# Editing a minibinder against a putative zinc protease

The target is a putative ATP-dependent zinc protease domain-containing protein from Pseudomonadota.

Target sequence: MLVVGWQERVDLPLLGLTNLKAKIDTGARTSALHATEIVTFERDGMPWVHFHTRFDDDARDTDVECPILERRDVKNTSGIPETRIVIRTKLRIASRLWRIDLSLTERSEMKFRMIVGRTALRRHSILVNPSKRNLTTPTSAGAPDRKRTAT

Starting binder: SEEEAERRRRRYYPHSEYMWELYADPDEEDSEEQRRLKRAMKRSLLKMRRVLRAIERAPERAEELTPELDAYYEELRRLYLRYIELRRQQ

Predicted starting complex, target first:
Amino acid sequence: MLVVGWQERVDLPLLGLTNLKAKIDTGARTSALHATEIVTFERDGMPWVHFHTRFDDDARDTDVECPILERRDVKNTSGIPETRIVIRTKLRIASRLWRIDLSLTERSEMKFRMIVGRTALRRHSILVNPSKRNLTTPTSAGAPDRKRTAT
Amino acid sequence: SEEEAERRRRRYYPHSEYMWELYADPDEEDSEEQRRLKRAMKRSLLKMRRVLRAIERAPERAEELTPELDAYYEELRRLYLRYIELRRQQ
């Protein structure tokens, strides 16, 4: 059983993203990542996406390319058309690493770069304490060993 | 060479060596056809991984083993595209 606060520092190792400030949001079904300059393309006939994102404390953009799980053209709450891209990756919180689906969104008002939704939490023995934050982020322990995954 | 090894990894394990496995993992809402596709995808991934490891252990066999690797990759690609299409229709 892992207890998390309503916000945590998390990693998305397969995307090369570490120490992201994330809102743990049981009110959201699908997890989301703030992404800009979202461009879809094909590689060997397969759908792929390229996008930019930033760490909360770093001005440099991170370029990410990965396959697309799902692509939809939808209207946002203001009735404006937008493309909804969903990718599949792994989420790390503390020492726990598991598969999640993650939507990409251009949200200028997004206070958190990432939202961890219900589908990412269920079936992983995770309890959310809405009164606490950063319960899983010891200052010096649990840092990933990057020499094994430097792709 | 190390450059050739990197090209093989980028082609057959795009982004990272785990990425294809993530798409073959079961989902609760999978139809029976989606389950069959995922089992076939996982079989192709295992075969690709075995061949890639054989090449890493004996790089001189790369030219010999590449056609087999390409065949498994092409099968995986077709299965993946079918799975993505099924998700779009549901």

All structures and binding effects here are computed predictions, not experimental findings.

## 1. K38R+I84V

True or false: K38R+I84V is predicted to bind about as well as the starting design? False; it is predicted to bind far worse. Arg38 keeps a positive charge near the target's Arg88 and Arg99, and the smaller Val84 still rests on target Leu69. Contacts also shift along the binder's first helix, but nothing clearly explains so large a drop.

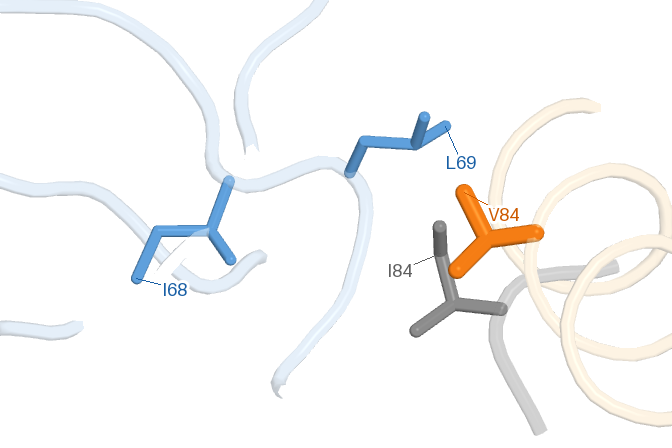
I84V beside target Ile68 and Leu69, with the old side chain gray, the new one orange and target residues blue. These views use one predicted model apiece and draw its polar contacts as dashes; the text follows the consensus of the predictions, so the two can differ.

## 2. Y23R+D25R

Would Y23R+D25R make a stronger or weaker binder in the model? Much weaker, with no reliable placement on the target. Tyr23 had lain against target Pro67, Leu69 and Arg88, while Asp25's backbone hydrogen-bonded to target Arg99. Adding positive charges beside those arginines plausibly causes repulsion, and the tyrosine ring is lost too.

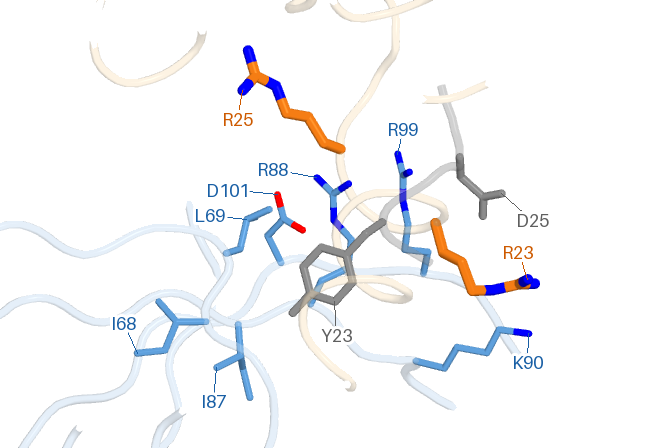
Y23R+D25R laid onto the earlier pose, near target Leu69, Arg88 and Arg99.

## 3. L22A+Y73W

What is the expected effect of L22A+Y73W? It is expected to diminish binding. Leu22 nestled among target Leu14, Arg88, Thr89, Lys90 and Arg99, a patch alanine only grazes. Trp73 reaches target Met46 but gives up tyrosine's hydrogen bond to Asp44. This design cannot tell us which change matters.

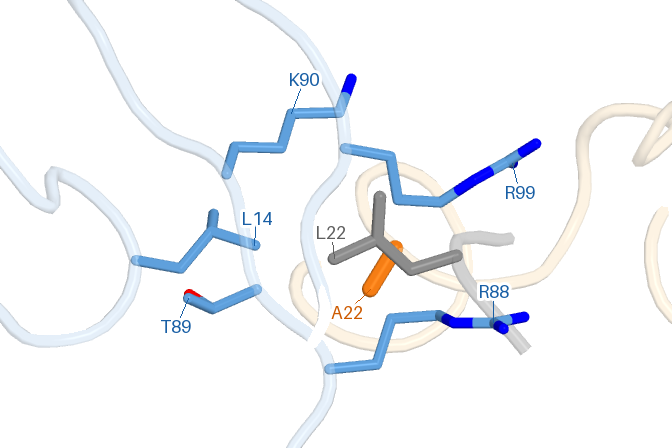
L22A among target Leu14, Arg88, Thr89, Lys90 and Arg99.

## 4. D25N

Does D25N hold the target more firmly in the model? Yes, and it becomes the current lead. This loop residue keeps its backbone hydrogen bond to target Arg99. Elsewhere, Leu22's backbone gains a bond to target Arg88, and His15 settles against target Pro67 as Tyr23 eases off it. Why removing a negative charge helps here is unclear from the contacts.

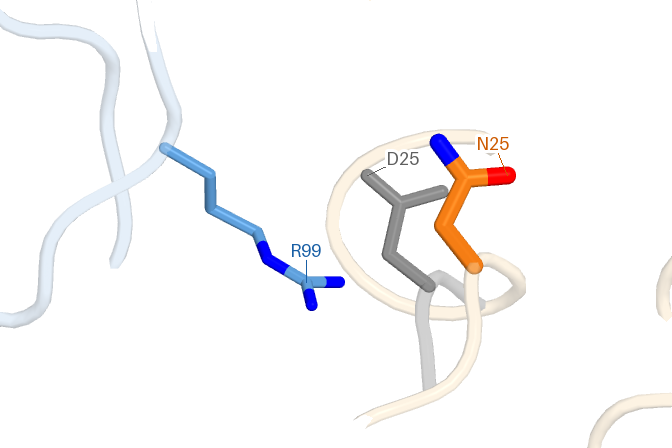
D25N beside target Arg99.

## 5. H15F+L22A

Does H15F+L22A gain or lose predicted affinity? It gains, and both edits join D25N in the current lead. Phe15 gives up histidine's hydrogen bond to the target's Glu65 backbone and sits against Met46, Trp48 and Pro67, a greasy patch suited to a nonpolar ring.

Ala22 retains only target Arg88 from leucine's broad footprint, while the binder's Tyr18 picks up Cys66, Pro67 and a hydrogen bond to Arg88's backbone. Tyr18 did the same in design 3, so the smaller residue may let the helix reseat. Neither edit can take sole credit.

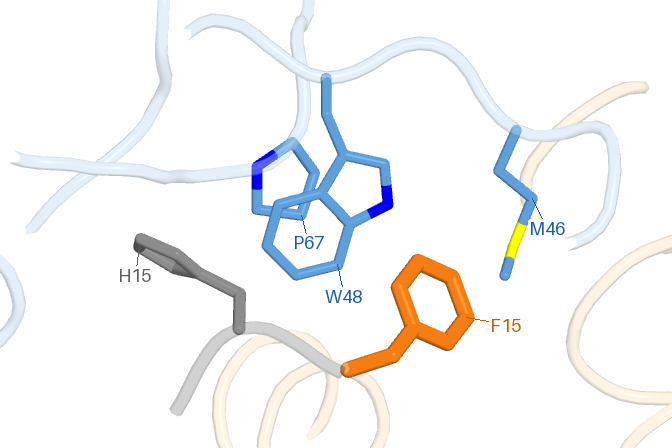
H15F against target Met46, Trp48 and Pro67, with the old binder laid onto the new pose.

## 6. Y18N

Is it true that Y18N and the current lead have similar predicted affinity? No; the variant's is far lower. Tyr18 spanned target Leu14, Cys66, Pro67 and Arg88 and hydrogen-bonded to the Arg88 backbone. Asparagine keeps only Leu14, probably being too short and polar to cover that surface.

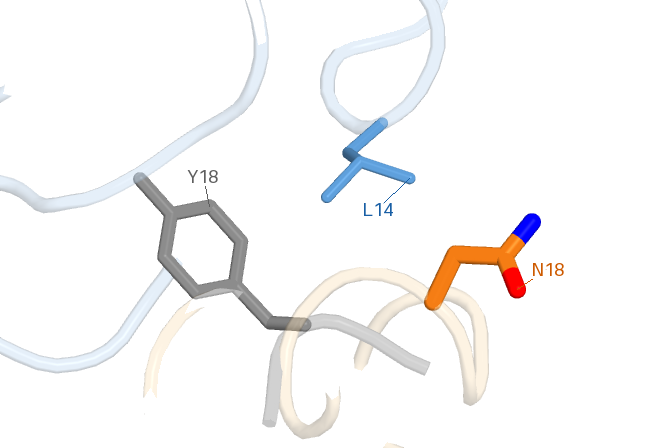
Y18N beside target Leu14, with the old binder laid onto the new pose.

## 7. F15G+A22Q

With F15G+A22Q, would you expect a stronger or weaker binder? The prediction is far weaker. Glycine leaves the target's Met46, Trp48 and Pro67 without Phe15's ring, and it tends to destabilize helices. Gln22 trades alanine's packing on target Arg88 for a bond to its backbone. The missing ring is a likely culprit, though it isn't tested alone.

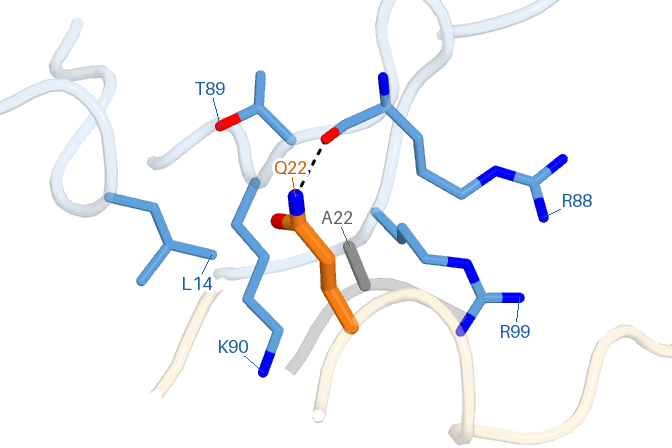
A22Q near target Leu14, Arg88, Thr89, Lys90 and Arg99.

## 8. Y18K+E21R

In short, what should Y18K+E21R do to binding? It is expected to reduce it sharply. Of tyrosine's partners on the target, Lys18 keeps only Leu14. Glu21 had touched Leu14 and formed a salt bridge with target Lys90, whereas Arg21 finds no lasting partner. Both edits bring positive charge toward an already positive surface, which probably compounds the lost packing.

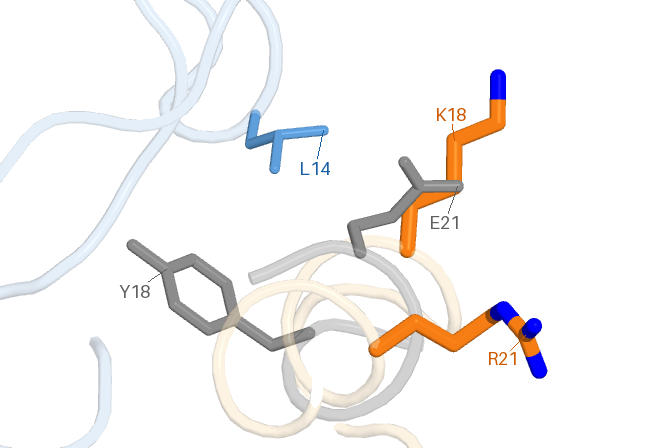
Y18K+E21R near target Leu14, with the old binder laid onto the new pose.

## 9. Y83F

Is the target predicted to be held more firmly with Y83F? No, about as firmly, so the current lead stays. Removing the hydroxyl costs a hydrogen bond to target Arg88, but the ring now leans on target Leu69. Either the bond is worth little or the new packing offsets it.

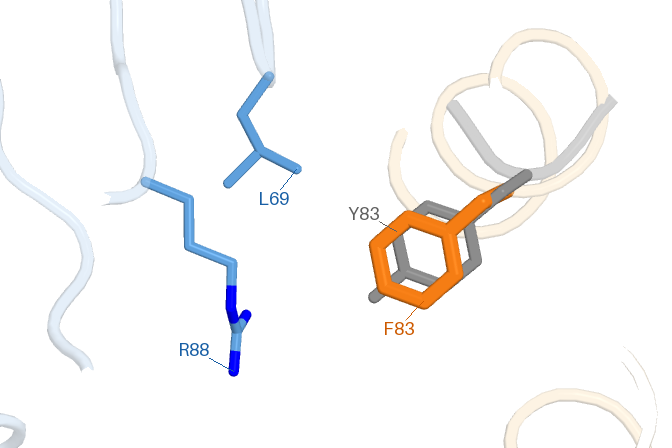
Y83F beside target Leu69 and Arg88.

## 10. F15W+E28D

Does computed affinity rise or fall with F15W+E28D? It falls. Trp15 still meets target Met46 and Trp48 but loses Pro67, as does the binder's Tyr80. Asp28 preserves glutamate's salt bridge to target Arg123. That points tentatively to the bulkier ring fitting less well.

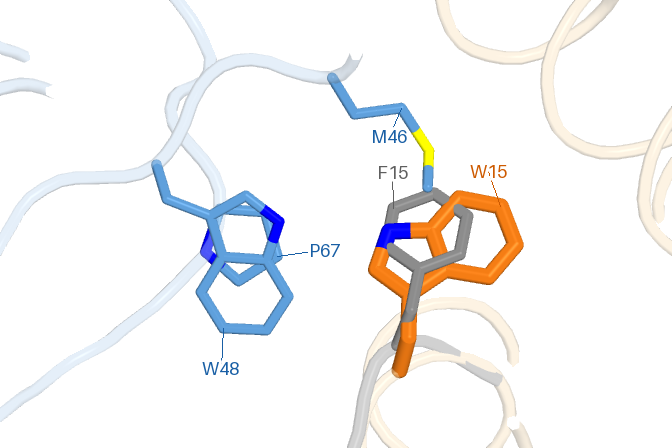
F15W beside target Met46, Trp48 and Pro67.

## 11. A22M+P26S

True or false: A22M+P26S leaves predicted binding about where it is? False; it becomes far worse. Met22 touches target Arg88 as alanine did, while Ser26 loses proline's backbone hydrogen bond to target Arg99. The binder's Tyr18, Met19 and Tyr23 each lose a hydrophobic contact. Extra bulk may displace the helix, or losing proline may loosen the loop.

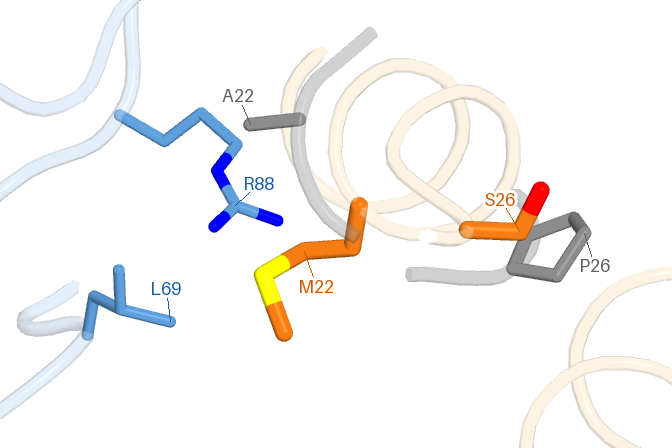
A22M+P26S near target Leu69 and Arg88, with the old binder laid onto the new pose.

## 12. M19E+D27Q

Would the model call M19E+D27Q stronger or weaker? Far weaker, and it finds no convincing bound arrangement. Met19 had rested on target Pro67, an unwelcoming neighbor for a charge. Asp27 had formed salt bridges with target Arg88 and Arg99, which neutral glutamine cannot make. Either change could be responsible.

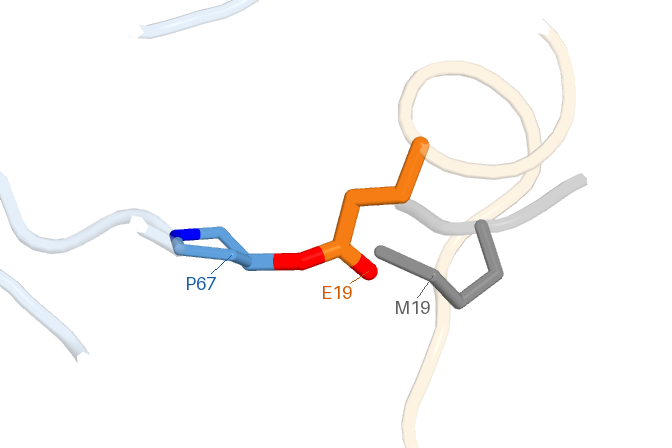
M19E beside target Pro67.

## 13. Y23V

What effect on binding is expected from Y23V? A large loss. Tyr23 lay across target Leu69 and Arg88, while valine only brushes Arg88. The binder's Tyr18, Met19 and Pro26 also lose contacts, suggesting that the large ring helps seat this whole stretch.

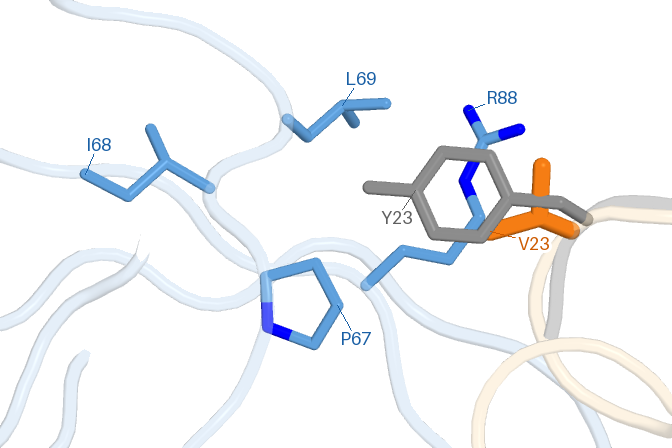
Y23V near target Pro67, Ile68, Leu69 and Arg88.

## 14. Y18F+E21F

Does Y18F+E21F give a firmer predicted grip than the current lead? No, a far weaker one, with no dependable pose. Phe18 keeps the ring but lacks the hydroxyl available to bond with the target's Arg88 backbone. Phe21 cannot replace glutamate's salt bridge to target Lys90. One or both polar groups seem to matter.

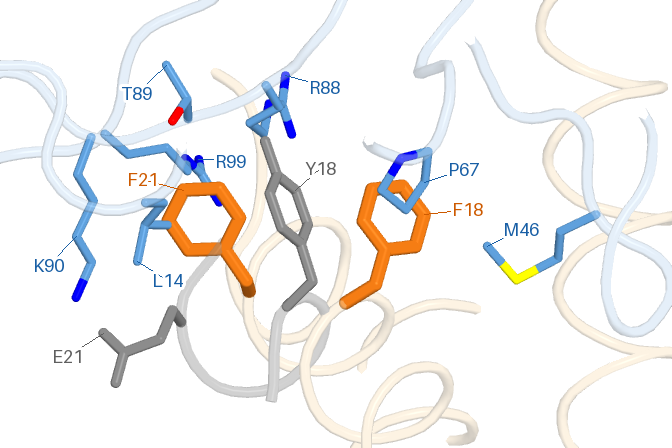
Y18F+E21F near target Leu14, Pro67, Arg88 and Lys90.

## 15. N25E+E28D

Does N25E+E28D gain or lose affinity in the model? Neither; it is about level, and the edits are not kept. Glu25 makes a backbone hydrogen bond to target Arg99, which Asn25 only skims in the current lead. The shorter Asp28 loses the salt bridge to target Arg123. These changes may cancel, or both may be minor.

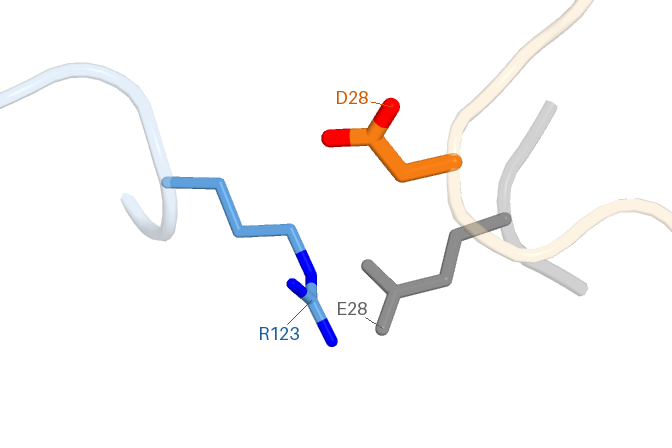
E28D beside target Arg123.

## 16. L81V

Is it true that L81V is predicted to match the current lead? No; it is predicted to bind worse. Leu81 lightly touches target Gly45, Met46 and Pro47, and valine no longer reaches Pro47. Such faint contacts explain little, though valine's poorer fit to helices may contribute.

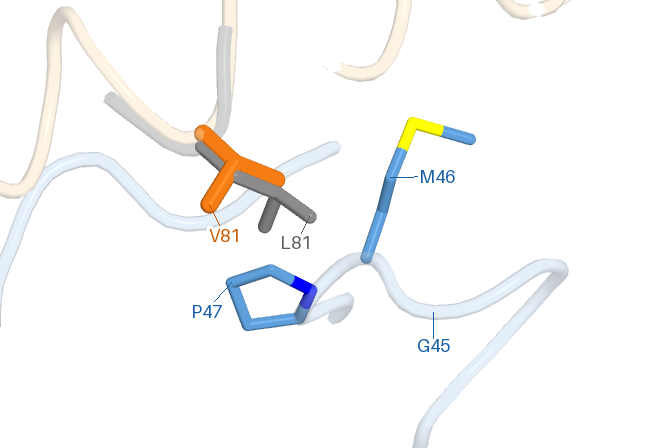
L81V near target Gly45, Met46 and Pro47.

## 17. Y73R

Should we expect a stronger or weaker binder from Y73R? Far weaker, by prediction. Tyr73 both packed against target Asp44 and hydrogen-bonded to it. Arginine might seem a natural partner for aspartate, yet it hardly makes contact. As with tryptophan in design 3, the hydrogen bond disappears, suggesting that tyrosine's geometry matters.

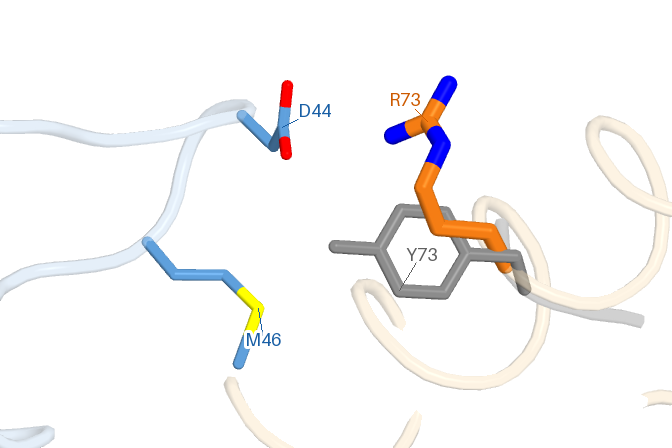
Y73R near target Asp44 and Met46.

## What this target wants

The best design is number 5, carrying H15F, L22A and D25N, with a confidently modelled interface and far better predicted binding than the start.

Final binder: SEEEAERRRRRYYPFSEYMWEAYANPDEEDSEEQRRLKRAMKRSLLKMRRVLRAIERAPERAEELTPELDAYYEELRRLYLRYIELRRQQ

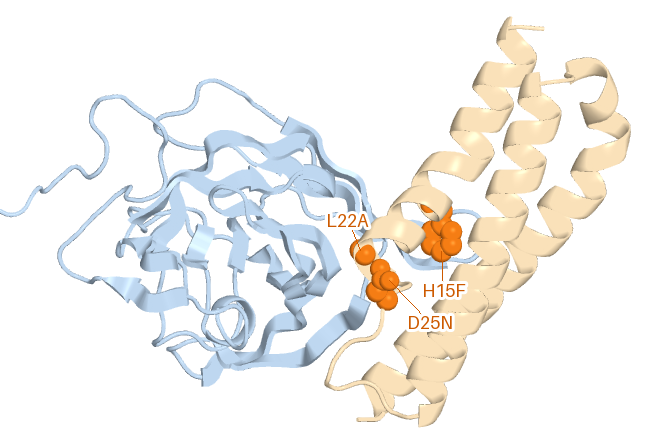
The final complex, with the target pale blue, the binder pale orange and side chains that differ from the start as orange spheres.

The predictions favor aromatic rings at the heart of the interface: Phe15 on the target's Met46, Trp48 and Pro67, Tyr18 between Leu14, Pro67 and Arg88, Tyr23 on Leu69 and Arg88, and Tyr73 against Asp44. The evidence is cleanest for those tyrosines, each of which was replaced alone at a large predicted cost.

Around them, the model prefers Leu81 and, less certainly because of paired edits, a small Ala22, a nonpolar Met19 and a rigid Pro26. It also favors keeping acidic Glu21 and Asp27 opposite the target's Lys90, Arg88 and Arg99. Asparagine beats aspartate at binder position 25, while position 83 accepts tyrosine or phenylalanine.

The predictions argue against shrinking the central rings, enlarging Phe15, removing those acids or adding positive charge opposite the target's basic patch.